The starting design is a 74-residue minibinder modelled against an ATP-binding protein from Bacteroidales.

Target: LLYVKAFIERMIELARHQNPCDTICFHTEISPADLILYADENLIAQVVINLLKNAIQAIGSQPDGRIELRAYCNDMEEIWIEIKNNGPEIPSEIAEHIFIPFFTTKENGSGIGLSISRQIMRLSGGSLTLLREKETTFILKFK

Starting binder: MKTAFEKIKEKFEELKELIKSGQIDTSTFIKKARELVDDFFRLFEEGEADISDFFEFIDLLEEFEDVLREKRNN

This is the structural model for those sequences.
Amino acid sequence: LLYVKAFIERMIELARHQNPCDTICFHTEISPADLILYADENLIAQVVINLLKNAIQAIGSQPDGRIELRAYCNDMEEIWIEIKNNGPEIPSEIAEHIFIPFFTTKENGSGIGLSISRQIMRLSGGSLTLLREKETTFILKFK
Amino acid sequence: MKTAFEKIKEKFEELKELIKSGQIDTSTFIKKARELVDDFFRLFEEGEADISDFFEFIDLLEEFEDVLREKRNN
């Protein structure tokens, strides 16, 4: 059982402590404010921290760096957590490969973070997807 | 008797020895490592590995990642 707003706030605090991100602006939108998610907190924390780390690294020292976290219940009564960043767009030719273990295009990037995150979501009965329309968005979908 | 997770850990160590000794290349190392990842998640789905095993497995994958990072930098 997770109180999503408090959980997300803790994840942002932890990610900021673990990664250099002085110039990055974090925004959250949790709707409703008392949104509850039934999931293993430790497993989902692993996913969110990995995705935040990826977002921070993608932005790097970019001016106006921004990470947006949204959580809501959609029209099909699924809970979605979206993590969006305004860093460089992921090229379409590698988009399906980023979930492959040990795949990375960054010298200091993690080659296992996204693959582990997708597996955790699958084992939790949901999914992890990438939306690349304007800004990179990773979506945790809980069923 | 060895658990299924202990067998996966042994294969993991064997792969590290093979890449470090030059007996396999990076492409083969990655391919076999991915098979071990699949094997572990199957054990987890079947209830033969628990949360503690999962976090231990993540630590092992980080060791693999370190090996790959060193090969890429050298």

Binder helices 2 and 3 form the interface. The binder's A33, F64 and L68 gather around F102 in a target loop, while its F41, F44, F54, I58 and L61 cover a helical patch comprising target L43, I112, I116, I120 and L123. All structures and binding outcomes here are computer predictions, not measurements. Each round mutates the incumbent, the best binder so far.

## Round 1

Problem: Is A33L+E65N predicted to lose or gain affinity relative to the incumbent?

Solution: It loses predicted affinity. A33 sat against target F102, and E65 hydrogen-bonded to target S110 and the G111 backbone. Leucine may crowd the loop, but the variant has no reliable pose to check.

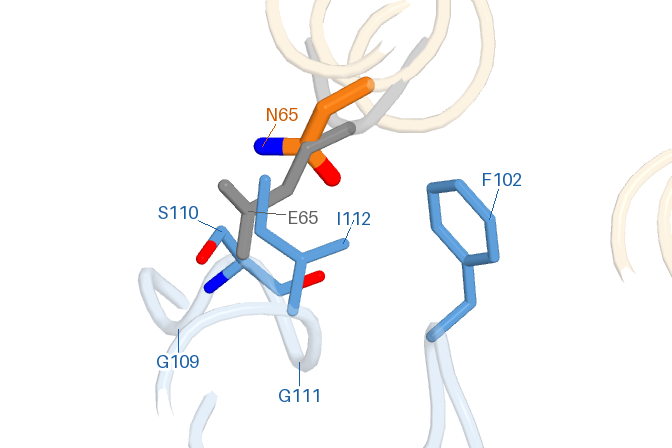
E65N near target S110, G111 and I112, with the old side chain gray, the new one orange and target residues blue. Dashes in these pictures mark polar contacts in a single prediction; the discussion ignores those that don't recur across predictions.

## Round 2

Problem: Up, down or flat: how does F41L+E45S+F55L affect predicted binding?

Solution: Down. F41 lay against target I116 and Q119, F55 against target N42, and E45 formed a salt bridge with target R122. All three shrink, perhaps leaving gaps, though the model cannot place the variant confidently.

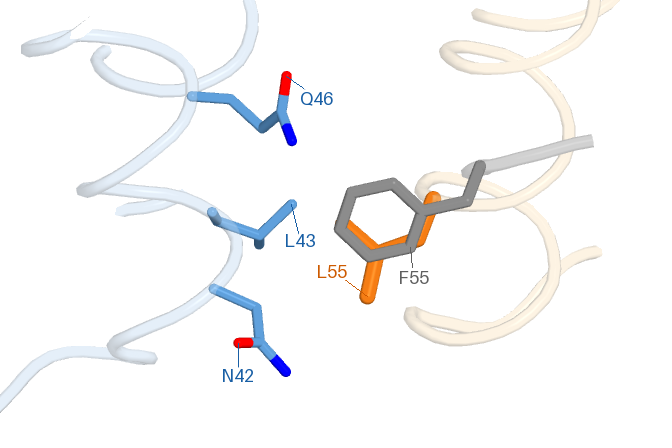
F55L beside target N42, L43 and Q46.

## Round 3

Problem: I'm considering ordering L61D+F64I. Is it predicted to bind better or worse than the incumbent?

Solution: Worse, with no dependable pose. L61 covered target I112 and I116, and F64 met target F102. Burying aspartate's charge against isoleucines is a plausible cost, though it is not tested alone.

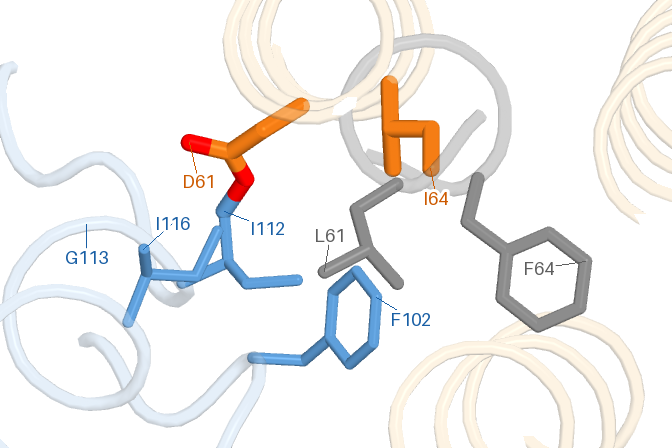
L61D+F64I with target F102, I112 and I116.

## Round 4

Problem: Does R34F+E62D lose or gain predicted affinity?

Solution: It loses, and its placement is uncertain. E62 only grazed target I112, but R34 lay along target I100 and P101 and hydrogen-bonded to the P101 backbone. A phenylalanine side chain cannot donate that bond, which may matter.

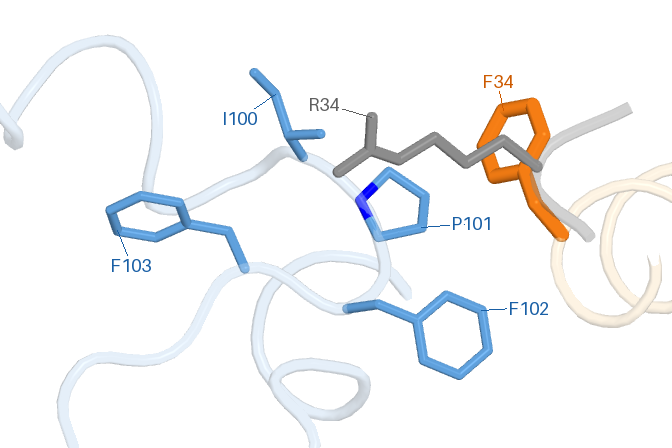
R34F beside target I100 and P101.

## Round 5

Problem: Does I30L+E45D send predicted binding up, down or leave it flat?

Solution: Flat, so the incumbent stays. L30 rests on target F102, which I30 only brushed. The shorter D45 keeps the salt bridge to target R122 but loses target L123. These small changes may offset each other.

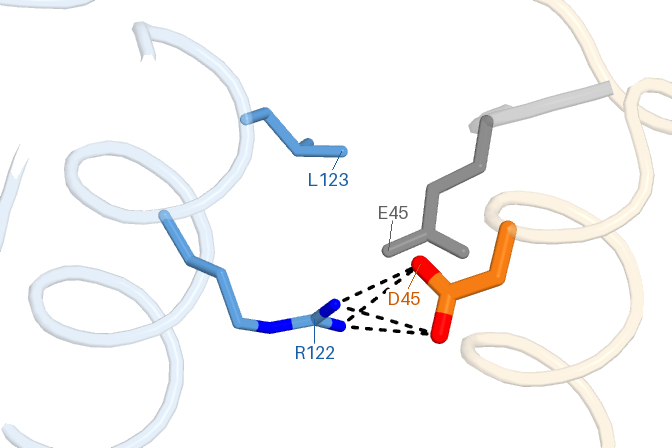
E45D with target R122 and L123.

## Round 6

Problem: Before I order F54M+E65D, should I expect better or worse binding?

Solution: Better; predicted binding improves, and both mutations carry forward. D65 keeps the hydrogen bonds to target S110 and G111 but leaves target I112, where binder E62 now settles. M54 only skims target L43 and L123, whereas F54 pressed on target L43 and I120. The shorter acid may suit the loop, but the contacts do not clearly explain the gain.

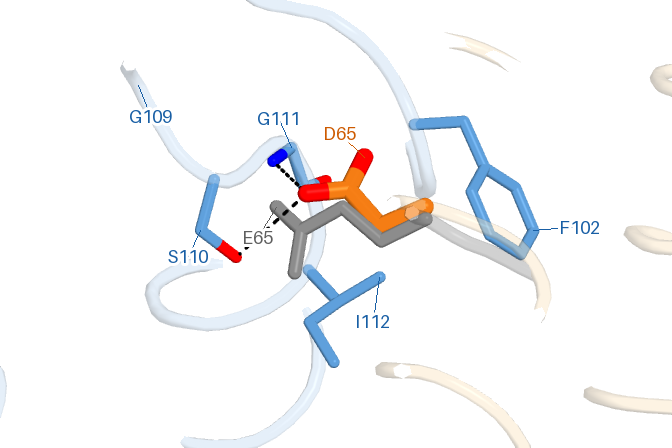
E65D beside target S110, G111 and I112.

## Round 7

Problem: Could you tell me whether R34Y+E62N loses or gains predicted affinity?

Solution: It loses heavily, with no trustworthy pose. The mutations replace R34, which bonded to the target's P101 backbone, and E62, which lay on target I112. As in round 4, a ring may substitute poorly for arginine, but position 62 changes both times too.

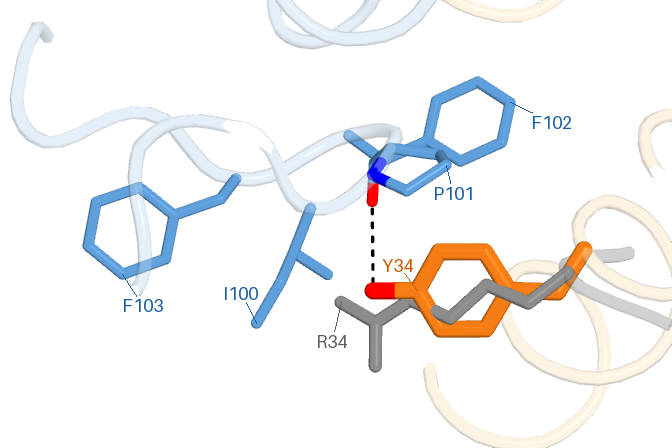
R34Y near target I100 and P101.

## Round 8

Problem: Up, down or flat for predicted binding with V37R+S52K?

Solution: Sharply down. V37 sat at the edge of target P101 and F102, while S52 had no lasting target contact. A long, charged arginine may not fit beside that nonpolar loop, although no convincing pose emerges to show it.

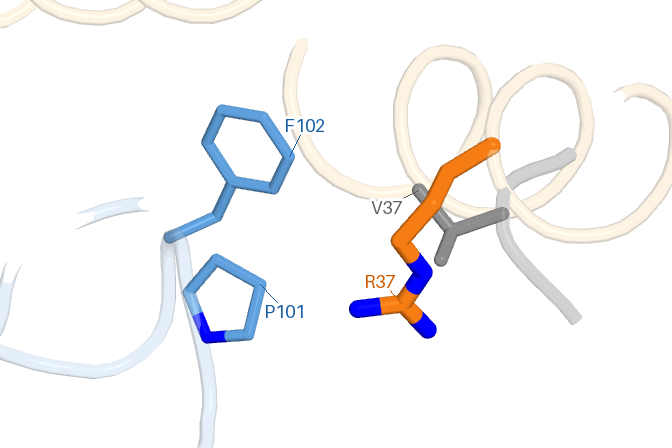
V37R next to target P101 and F102.

## Round 9

Problem: I'm weighing an order for F41E+E45R. Is its predicted binding better or worse?

Solution: Much worse, and the pose is unresolved. F41 covered target I116, Q119 and L123, a largely nonpolar surface that probably disfavors glutamate. E45R also turns the partner of target R122 into a like charge.

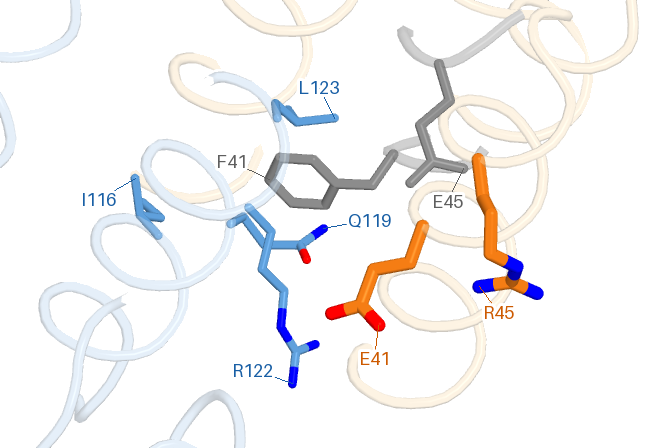
F41E+E45R with target I116, Q119, R122 and L123.

## Round 10

Problem: Relative to the incumbent, does I58Q+F64L lose or gain predicted affinity?

Solution: Neither, so it is set aside. Q58 gives up isoleucine's contact with target I116 but hydrogen-bonds to target Q46 and N50, and L64 still meets target F102. Binder F55 loses target L43, and D65 loses its bond to target G111, perhaps cancelling the new bonds.

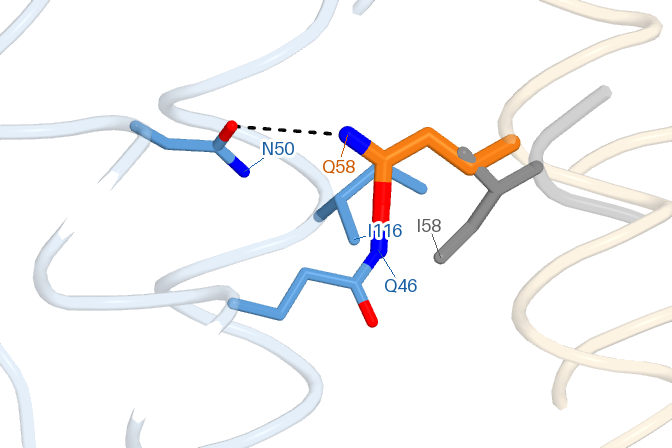
I58Q among target Q46, N50 and I116.

## Round 11

Problem: How does I30V+F64L move predicted binding: up, down or flat?

Solution: Up, and this becomes the incumbent. V30 lightly touches target F102, with which I30 had no consistent contact, and L64 stays on that ring. Binder D65 loses target S110. Smaller side chains may seat F102 more comfortably, though neither mutation is isolated.

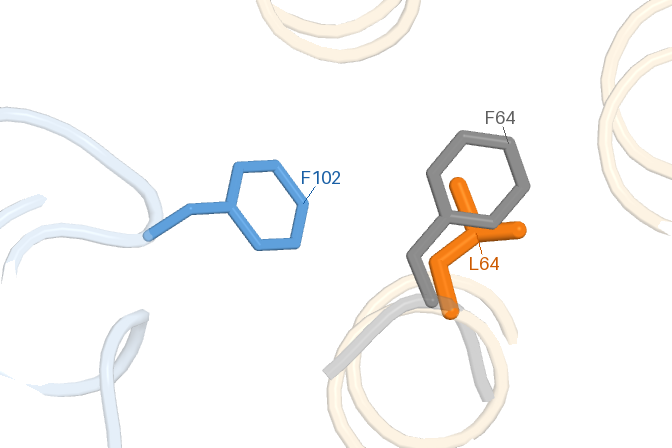
F64L against target F102.

## Round 12

Problem: If I order I51A+R69I, should I expect better or worse binding?

Solution: Much worse, by prediction. Position 51 loses its faint contact with target D40. I69 still brushes target E107 and G109 but no longer S110, while binder D65 regains its bond to target S110 and leaves target F102. Removing a positive charge near target E107 may hurt, but these modest shifts hardly explain so large a drop.

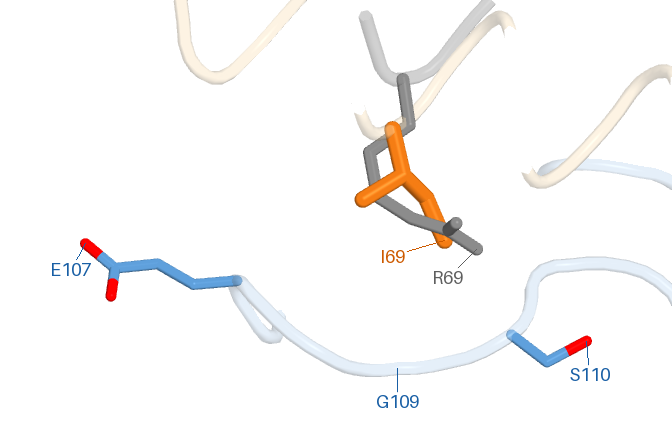
R69I near target E107, G109 and S110.

## Round 13

Problem: Is F44I+L68A expected to lose or gain affinity?

Solution: It is expected to lose a great deal. A68 no longer reaches target F102. I44 still meets target L123, but binder F41 and E45 both slip off that leucine. Nonpolar coverage thins at both ends of the interface, a likely cause.

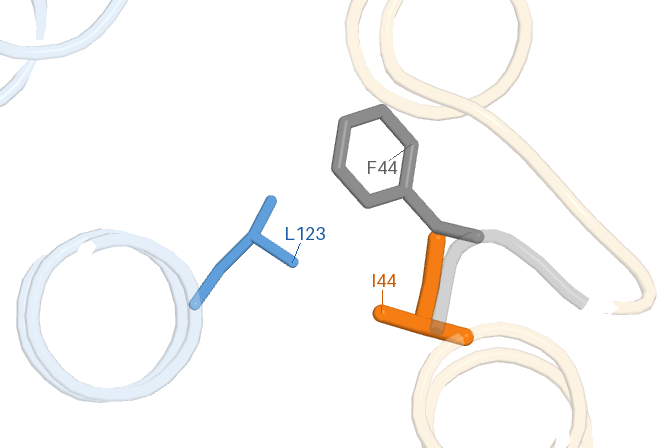
F44I against target L123.

## Round 14

Problem: Up, down or flat: what does L61I+D65H do to predicted binding?

Solution: Far down. L61 rested on target I116, whereas I61 merely grazes target F102 and I112. H65 keeps target F102 but loses aspartate's bond to the target's G111 backbone. Isoleucine's early branching and histidine's bulk may both fit poorly here.

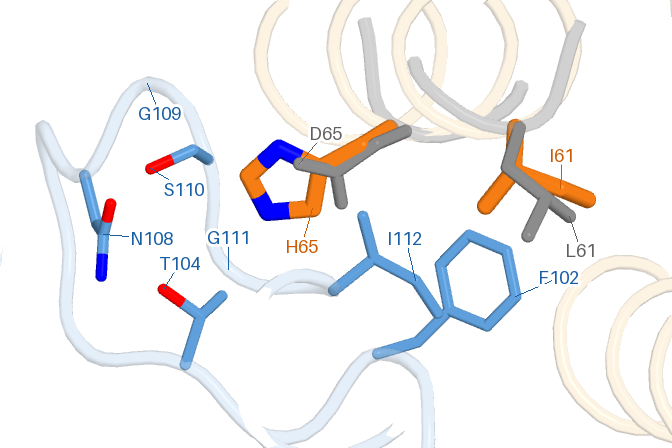
L61I+D65H with target F102, G111 and I112.

## Round 15

Problem: I'm deciding whether to order I51S+I58Q. Is it predicted to bind better or worse?

Solution: Far better, and both mutations are kept. Q58 hydrogen-bonds to target Q46 and N50, this time retaining target I116. S51 sits against target L43, whereas I51 only brushed target D40. Binder F44 and M54 also close on L43, and the M54 backbone bonds to target Q46, although F55 leaves L43 and D65 loses its bond to target G111. Since I58Q brought no net gain in round 10's combination, serine may let the helix settle so that glutamine pays off.

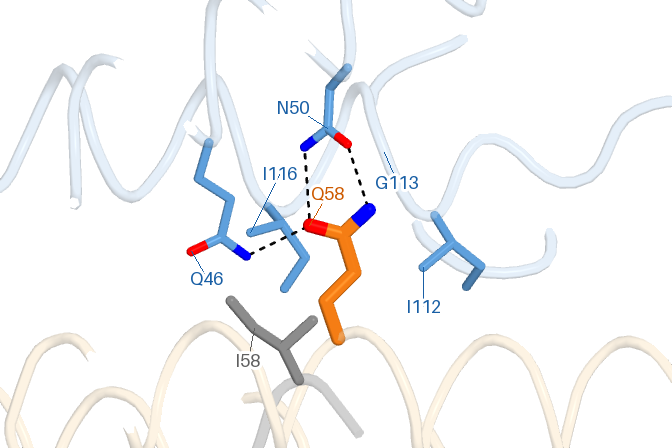
I58Q with target Q46, N50 and I116.

## Round 16

Problem: Would you tell me whether R34Q+L68I loses or gains predicted affinity?

Solution: It loses a lot, leaving no credible pose. R34 bonded to the target's P101 backbone, and L68 lay on target F102. Glutamine may be too short for that bond, or isoleucine the wrong shape for the ring.

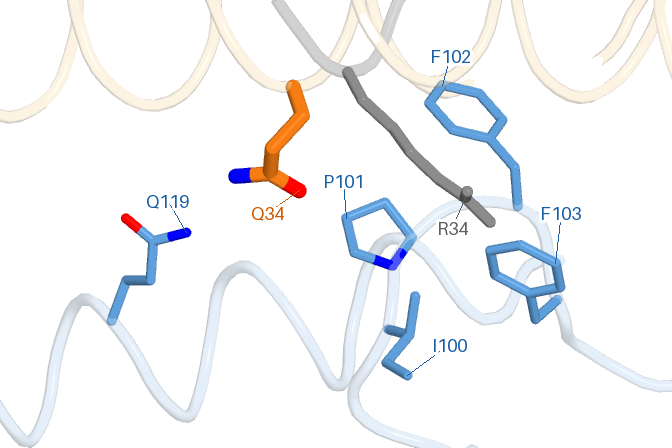
R34Q near target P101 and F102.

## Round 17

Problem: Is predicted binding up, down or flat with F41M+E45K+L61M?

Solution: Up, and all three are kept. M41 retains target Q119 but drops I116 and L123. M61 holds target F102 and I112 while releasing I116. K45 lies on target L123 as E45 did; the salt bridge to target R122 had already gone. Flexible side chains may ease the fit, but the contacts alone do not explain the improvement.

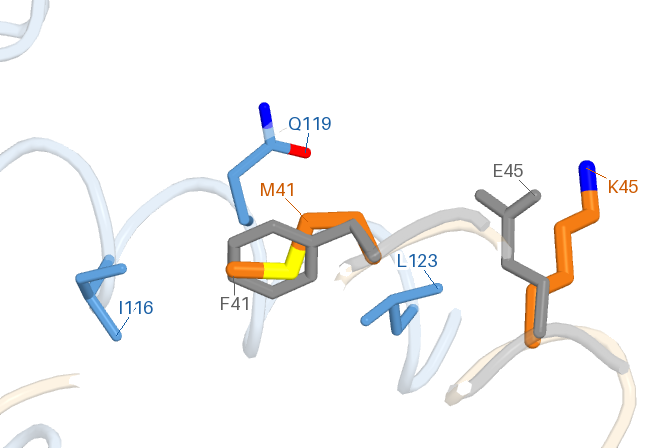
F41M+E45K beside target I116, Q119 and L123.

## What the predictions favor

The best design is round 17's, which has a confidently modelled interface and is predicted to bind far better than the start.

Final binder: MKTAFEKIKEKFEELKELIKSGQIDTSTFVKKARELVDDFMRLFKEGEADSSDMFEFQDLMEELDDVLREKRNN

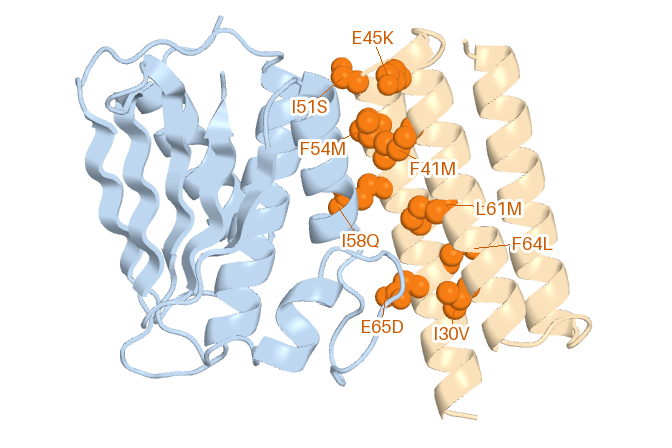
The final complex, with the target pale blue, the binder pale orange and side chains that differ from the start as orange spheres.

Because mutations always came in groups, these preferences are inferences. The predictions favor surrounding target F102 with the binder's small V30 and A33 and its longer nonpolar M61, L64 and L68. Along the target's loops, they favor R34 bonding to the P101 backbone, R69 bonding to the N108 backbone, and the short acid D65 beside F102 and I112.

On the target's helices, they favor nonpolar cover from binder F44, M54 and F57 over L43, I116, I120 and L123, with a small serine at binder position 51. Binder Q58 supplies an amide for target Q46 and N50. Binder M41 and K45 lay long, flexible chains on target Q119 and L123, and the original salt bridge appears dispensable.

The changes to avoid are those seen only in variants with poorer predicted binding: replacing binder R34, enlarging A33 or V37, trimming or reshaping F44 or L68, putting an acid at 41 or 61, and swapping R69 for isoleucine.